The target was a bromo domain-containing protein from Pseudomonas, and the sequence used may represent just one domain of it. Its binding site combined a helical surface rich in charged side chains with neighboring strands and loops that presented a tyrosine, a proline, a phenylalanine and a leucine.

Target sequence: MTWTDEDMCIAQWMLAEYRKQDYLPQAVAAREIRLMFGNAHVYQNRHGNWAVNKPILEAFKALTAEYVVWSRSFQLWRPRTAQDPAGIRVSR

The starting design was a helical minibinder of 88 residues: MKELLKLFKHAIGVKFGASLADMKEIKEKAKELMKEGKDEETVAREIMDFVVKMQKEKGKLSEPDKDPEVQKKIFDKHYNAAKKELGQ

This is the structural model for those sequences.
């Protein structure tokens, strides 16, 4: 566990945004975090897309437990479905 | 169904550079379209058409993305990916 109190605060904001539609694209979250909290919390990945810093993502993972899945294909968080393997929080 | 369209609209929004405010507009339009009794694929096409029009009007649509053949490929890619993601 490597997150600061500010990282957790941002992750709580991400959870609030997620709950509005039960979906949260990382690129959208990263852009808003950059605007609201500053550049220190986000980075541009090797494809030029904005991404959220790892400590914030770990805090968000801790807040969402097993019912929220990261979709690699869609680069977003969504609810677990029956098709998601048990105990797996990352879909392909 | 409902989950497929939710996933698809998010994917399309991201693909065409939707802001958080844009995503809210897309959500509201998708709700309207889902109430009209049309089949799922037709609703998906109408959602994408809305997003393309909205982003074009806001000056956020790239020149390649204005091409109908490019749009067809984007639709097929993301609609099929959403079906695969949800096991449909």
């Amino acid at each position: 566990m490597t997150w600061t109190d500010e990282d957790m605060c941002i992750a709580q904001w991400m959870l609030a945004e997620y709950r509005k539609q039960d979906y949260l694209p990382q690129a959208v979250a990263a852009r808003e975090i950059r605007l609201m909290f500053g550049n220190a919390h986000v980075y541009q990945n090797r494809h030029g897309n904005w991404a959220v810093n790892k400590p914030i993502l770990e805090a968000f993972k801790a807040l969402t437990a097993e019912y929220v899945v990261w979709s690699r294909s869609f680069q977003l968080w969504r609810p677990r479905t029956a098709q998601d393997p048990a105990g797996i929080r990352v879909s392909r | 169904m409902k989950e497929l369209l939710k996933l698809f609209k998010h994917a399309i929004g991201v693909k065409f550079g939707a802001s958080l405010a844009d995503m809210k507009e897309i959500k509201e339009k998708a709700k309207e379209l889902m109430k009209e009794g049309k089949d799922e694929e037709t609703v998906a096409r109408e959602i994408m058409d809305f997003v393309v029009k909205m982003q074009k009007e806001k000056g956020k649509l790239s020149e390649p993305d204005k091409d109908p053949e490019v749009q067809k490929k984007i639709f097929d890619k993301h609609y099929n990916a959403a079906k695969k993601e949800l096991g449909q």

All structures and outcomes here reflect a computational model's view of the interface, and none was measured in a laboratory.

In the starting complex, binder helix 1 lay against target Gln21, Tyr23, Pro25, Phe74 and Leu76. Helix 2 met the target's helical surface, and helix 4 reached the region around target Phe74 and Arg78. Each design made one change to the parent sequence, meaning the best sequence found up to that point.

## Design 1: phenylalanine at position 7

The first change put phenylalanine in place of Leu7, a helix 1 residue that rested against target Tyr23, Phe74 and Leu76. Incorporating it was predicted to reduce affinity, and leucine was kept. No reliable binding pose emerged, so new contacts could not be assigned. An aromatic ring can be a good partner for other rings, but this hydrophobic patch probably fitted the smaller, branched leucine better.

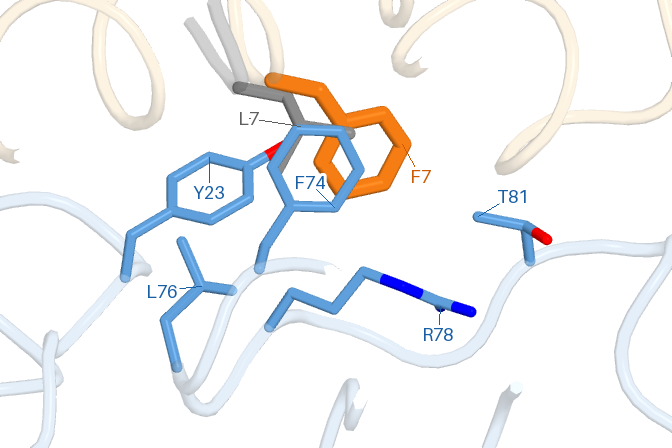
Phenylalanine (orange) in place of binder Leu7 (gray), with target residues including Tyr23, Phe74 and Leu76 in blue. Only one of the repeated predictions is pictured each time, with dashes for its possible hydrogen bonds; some don't hold up in repeat predictions, and the text doesn't count them.

## Design 2: phenylalanine at position 81

This design had phenylalanine in place of Ala81, whose methyl group on helix 4 touched target Phe74. Taken on its own, the change appeared to disfavor binding strongly in the prediction, and it was dropped. The model could not place the binder with confidence. A likely reason was that a large, rigid ring found too little room between helix 4 and the target.

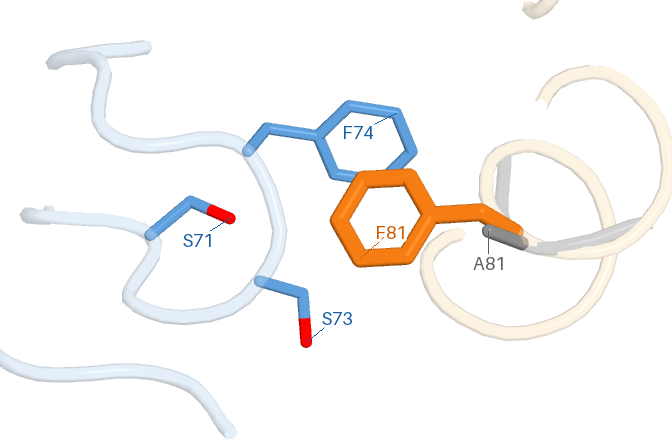
Phenylalanine in place of binder Ala81, overlaid on the parent pose beside target Ser71, Ser73 and Phe74.

## Design 3: arginine at position 27

On helix 2, arginine was tried in place of Lys27, which hydrogen-bonded to the backbone of target Lys20 and lay against target Gln21. With arginine present, predicted binding was about the same as for the parent sequence, so lysine stayed. Arginine remained against Gln21 and formed a hydrogen bond to it, while the backbone bond disappeared. One long, positive side chain seemed to have replaced another in a roughly even trade.

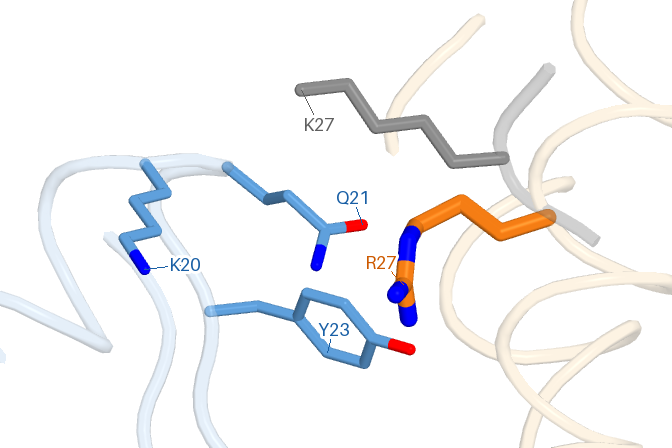
Arginine in place of binder Lys27, with target Lys20, Gln21 and Tyr23.

## Design 4: proline at position 20

Next came proline in place of binder Leu20, which contacted target Trp13, Val28 and Glu32 from helix 2. Incorporating proline was predicted to leave affinity about the same, and it was not adopted.

The pose shifted, and proline touched target Arg31 instead. Binder His10 gained contact with target Pro25 and Leu76, and binder Lys6 hydrogen-bonded to the backbone of target Gln21. Meanwhile, binder Glu3 and Leu7 lost their interactions with target Tyr23, and binder Lys9 lost its bond to Gln21. These gains and losses may have canceled.

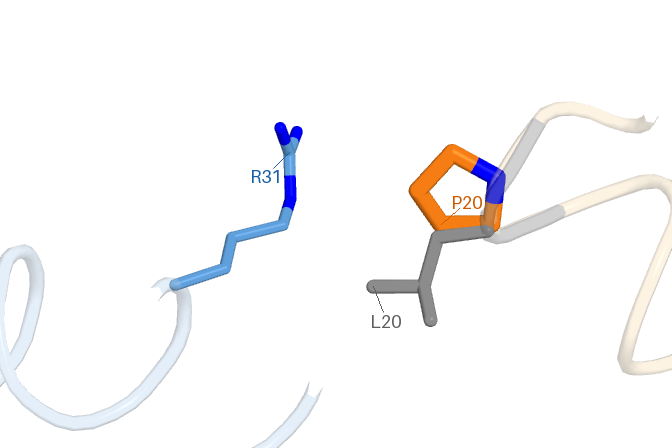
Proline in place of binder Leu20 near target Arg31, with the parent binder overlaid on the new pose.

## Design 5: phenylalanine at position 20

The same site received phenylalanine in place of Leu20, again replacing the side chain that met target Trp13, Val28 and Glu32. By itself, this change appeared neutral for modelled binding, and the parent sequence stood. The ring kept contact with Val28 and Glu32 and exchanged Trp13 for target Leu24. This surface apparently had room for a larger hydrophobic group without rewarding it.

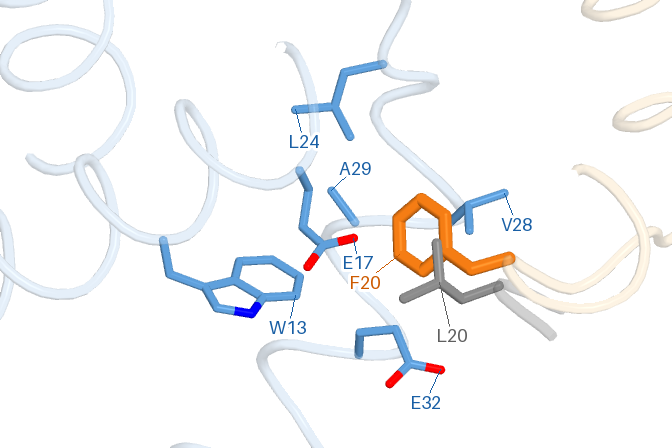
Phenylalanine in place of binder Leu20, with target Trp13, Leu24, Val28 and Glu32.

## Design 6: methionine at position 20

Methionine in place of Leu20 put an unbranched, flexible chain where leucine had touched target Trp13, Val28 and Glu32. With methionine there, computed binding roughly matched that of the parent sequence, which was retained.

Methionine lay against target Arg31 and Glu32. Binder His10 gained a hydrogen bond to target Tyr23 and contact with Pro25, while binder Lys6 bonded to the backbone of target Gln21. Binder Glu3, Leu7 and Lys9 lost the same interactions as with proline. The similar results for such different side chains suggested a tolerant position.

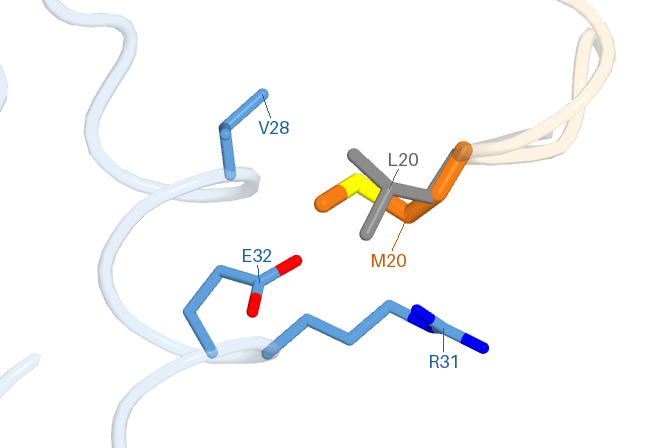
Methionine in place of binder Leu20 near target Val28, Arg31 and Glu32, with the parent binder overlaid on the new pose.

## Design 7: glutamate at position 6

Glutamate in place of Lys6 reversed the charge of a helix 1 residue that leaned on target Tyr23. Incorporating it was predicted to boost affinity greatly, and this design became the parent sequence.

Glutamate still rested on Tyr23. Elsewhere, binder His10 exchanged its packing against target Gln21 for Pro25, binder Leu86 reached target Thr81, and binder Glu3 lost its hydrogen bond to Tyr23. These modest rearrangements did not explain so large a gain. One possibility was that a negative charge steadied the lysine-rich helix 1.

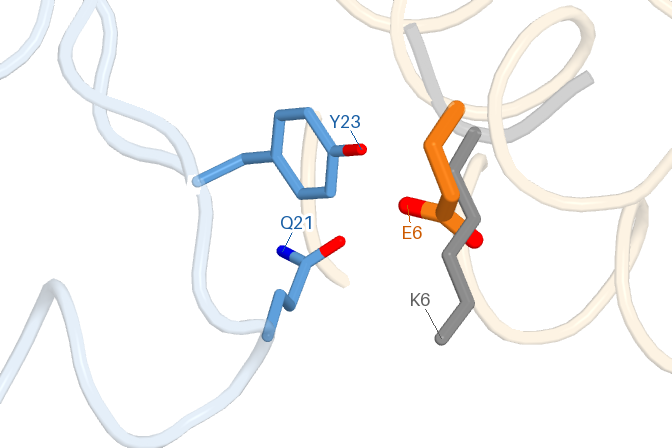
Glutamate in place of binder Lys6, with target Gln21 and Tyr23.

## Design 8: isoleucine at position 14

With Glu6 carried forward, the binder received isoleucine in place of Val14, which sat against target Pro25 from helix 1. Taken on its own, the change appeared highly unfavorable for predicted binding, and valine remained. The resulting pose was too uncertain to interpret. Isoleucine is only one carbon larger, so the fit against the proline ring may already have been tight.

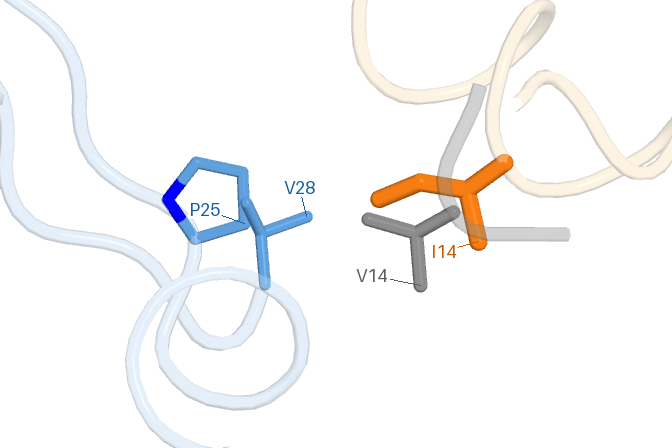
Isoleucine in place of binder Val14, with target Pro25 and Val28.

## Design 9: leucine at position 82

On helix 4, leucine went in place of Ala82, which only grazed target Phe74. With leucine installed, binding was predicted to be far weaker than for the parent sequence, and the change was discarded. No dependable arrangement of the complex was found. A light contact need not mean spare room, and leucine may have crowded either the target or the binder's own helices.

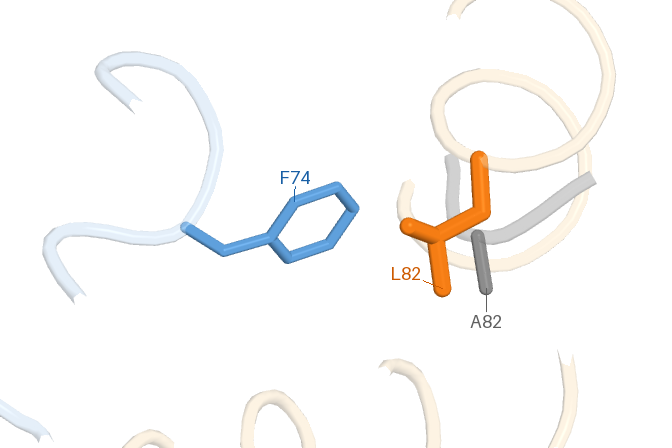
Leucine in place of binder Ala82, with target Phe74.

## Design 10: glutamine at position 7

Glutamine in place of binder Leu7 brought a polar amide to the position that touched target Tyr23, Phe74 and Leu76. Incorporating it was predicted to reduce affinity sharply, so leucine stayed. The model did not settle on a trustworthy pose. Burying an amide costs its hydrogen bonds to water, and this largely nonpolar patch probably offered little in return.

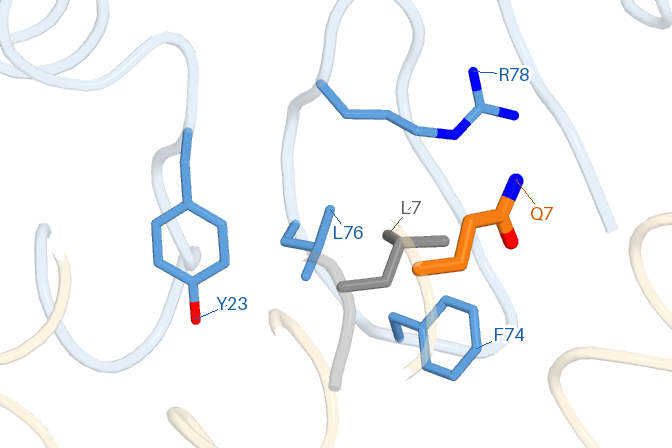
Glutamine in place of binder Leu7, with target Tyr23, Phe74, Leu76 and Arg78.

## Design 11: glutamine at position 85

This design carried glutamine in place of Glu85 on helix 4. The glutamate had formed a salt bridge with target Arg78, hydrogen-bonded to target Ser71 and Ser91, and lain against target Phe74 and Arg78. Considered alone, the change appeared to disfavor modelled binding, and it was not kept.

Glutamine preserved the packing and both serine bonds, and it added hydrogen bonds to target Ser73, Arg78 and the backbone of Arg92. Being neutral, however, it lost the salt bridge. The charge pair was apparently worth more than the extra hydrogen bonds.

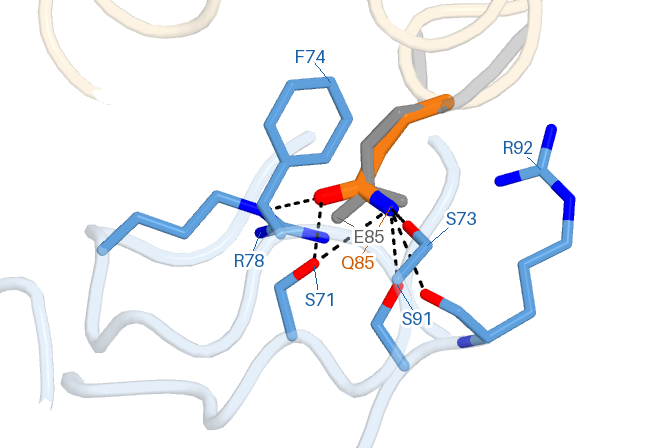
Glutamine in place of binder Glu85, with target Ser71, Ser73, Phe74, Arg78, Ser91 and Arg92.

## Design 12: methionine at position 85

Methionine in place of binder Glu85 put a nonpolar chain where the carboxylate had engaged target Ser71, Arg78 and Ser91. With this change, computed binding was far weaker than for the parent sequence, and glutamate was retained. No pose was certain enough to show new contacts. Methionine offered neither the charge nor strong hydrogen bonding, which plausibly explained why it fared worse than glutamine.

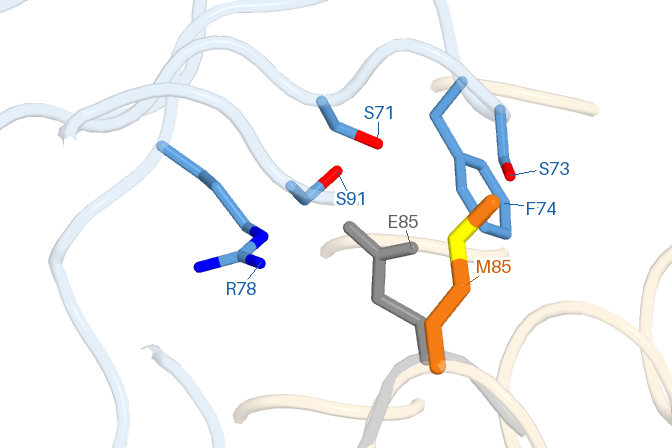
Methionine in place of binder Glu85, overlaid on the parent pose beside target Ser71, Phe74, Arg78 and Ser91.

## Design 13: tyrosine at position 86

Near the end of helix 4, tyrosine was put in place of Leu86, which touched target Thr81. Incorporating it was predicted to lower affinity greatly, and the parent sequence stood. Tyrosine kept the Thr81 contact and gained a backbone hydrogen bond with target Gln83, while binder His10 lost contact with target Pro25. That distant loss hinted at a change in how helix 1 sat, but the contacts did not account for the size of the drop.

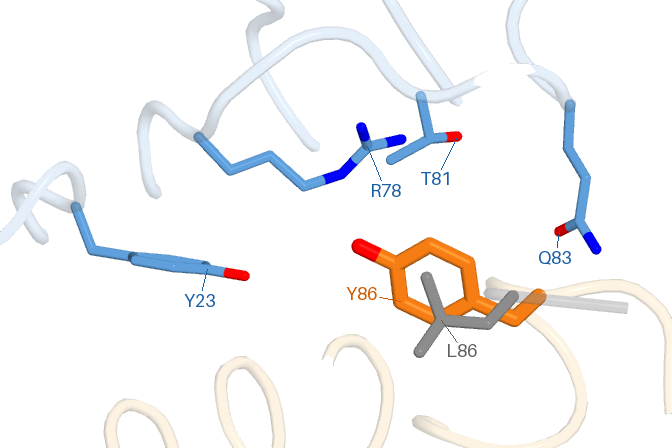
Tyrosine in place of binder Leu86, with target Tyr23, Arg78, Thr81 and Gln83.

## Design 14: tyrosine at position 24

Helix 2 received tyrosine in place of Lys24, whose positive charge lay near that of target Lys20. Taken on its own, the change appeared to favor binding in the prediction, and it joined Glu6 in the parent sequence.

Tyrosine lay along target Lys20 and hydrogen-bonded to both that lysine and target Glu17, although binder Leu86 lost contact with target Thr81. The gain probably came from replacing a repulsion with a ring that could cover the lysine's carbon chain and a hydroxyl that could both donate and accept hydrogen bonds.

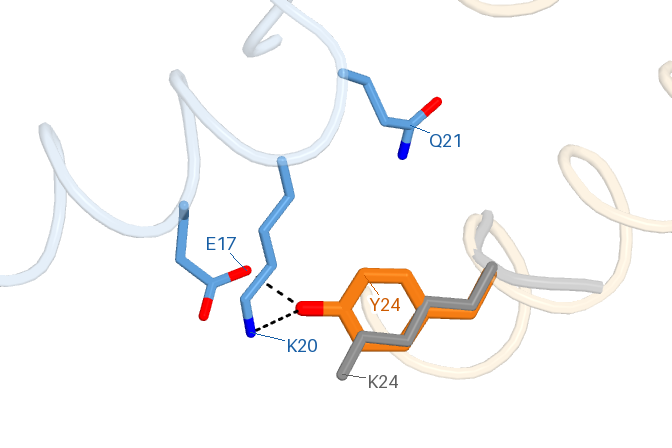
Tyrosine in place of binder Lys24, with target Glu17, Lys20 and Gln21.

## Design 15: tyrosine at position 7

Tyrosine was then tried in place of binder Leu7, still seated among target Tyr23, Phe74 and Leu76. With tyrosine there, predicted binding was far weaker than for the parent sequence, so leucine was kept. The binder could not be positioned reliably. Together with the phenylalanine and glutamine results, this suggested that the patch preferred a side chain both nonpolar and moderate in size.

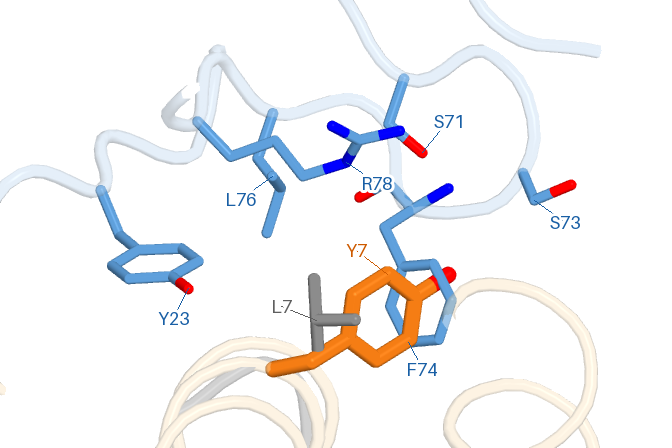
Tyrosine in place of binder Leu7, overlaid on the parent pose beside target Tyr23, Phe74 and Leu76.

## Design 16: leucine at position 81

Leucine in place of Ala81 enlarged a helix 4 side chain that touched target Phe74. Incorporating it was predicted to make little difference to affinity, and alanine stayed. Leucine also contacted Phe74, but neighboring binder Ala82 no longer did. Position 81 thus seemed able to accommodate an aliphatic chain without benefit, whereas the bulkier phenylalanine had fared badly in an earlier parent sequence.

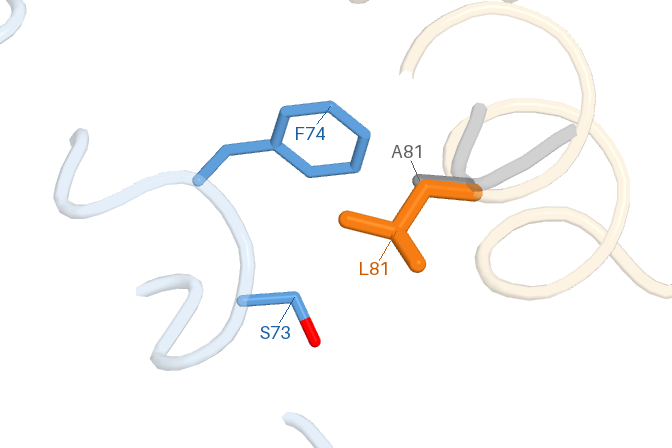
Leucine in place of binder Ala81, with target Ser73 and Phe74.

## What the predictions favored

The best sequence overall was design 14, with glutamate in place of Lys6 and tyrosine in place of Lys24. Its interface was modelled with confidence, and its predicted binding was far better than that of the starting design.

Final sequence: MKELLELFKHAIGVKFGASLADMYEIKEKAKELMKEGKDEETVAREIMDFVVKMQKEKGKLSEPDKDPEVQKKIFDKHYNAAKKELGQ

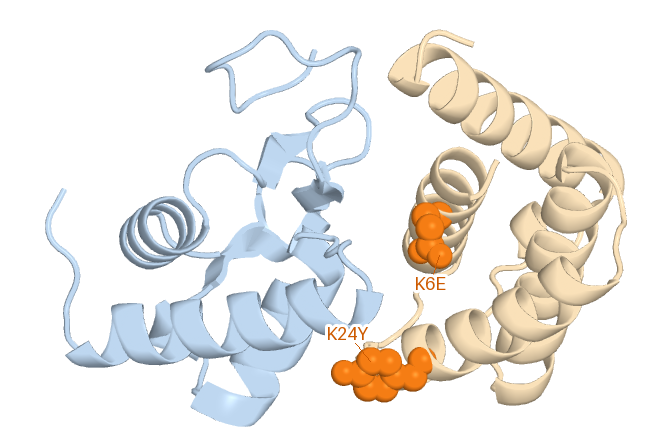
The whole final complex, with the target in pale blue, the binder in pale orange, and binder Glu6 and Tyr24 as orange spheres.

The predictions favored a closely fitted hydrophobic center. Binder Leu7 sat among target Tyr23, Phe74 and Leu76, binder His10 and Val14 met target Pro25, and binder Ala11, Ala81 and Ala82 surrounded target Phe74. Around that center, they favored a negative charge at position 85 for target Arg78, glutamate over lysine at position 6, and tyrosine at position 24 for target Glu17 and Lys20. Position 20 tolerated every replacement tried, and position 27 accepted lysine or arginine.

The changes to avoid were mostly added bulk: aromatic rings at positions 7, 81 and 86, isoleucine at 14 and leucine at 82. The predictions also disfavored a polar amide at 7 and loss of the charge at 85. Overall, they favored a binder with small to medium aliphatic side chains against the target's exposed rings and complementary polar groups facing the charges around them.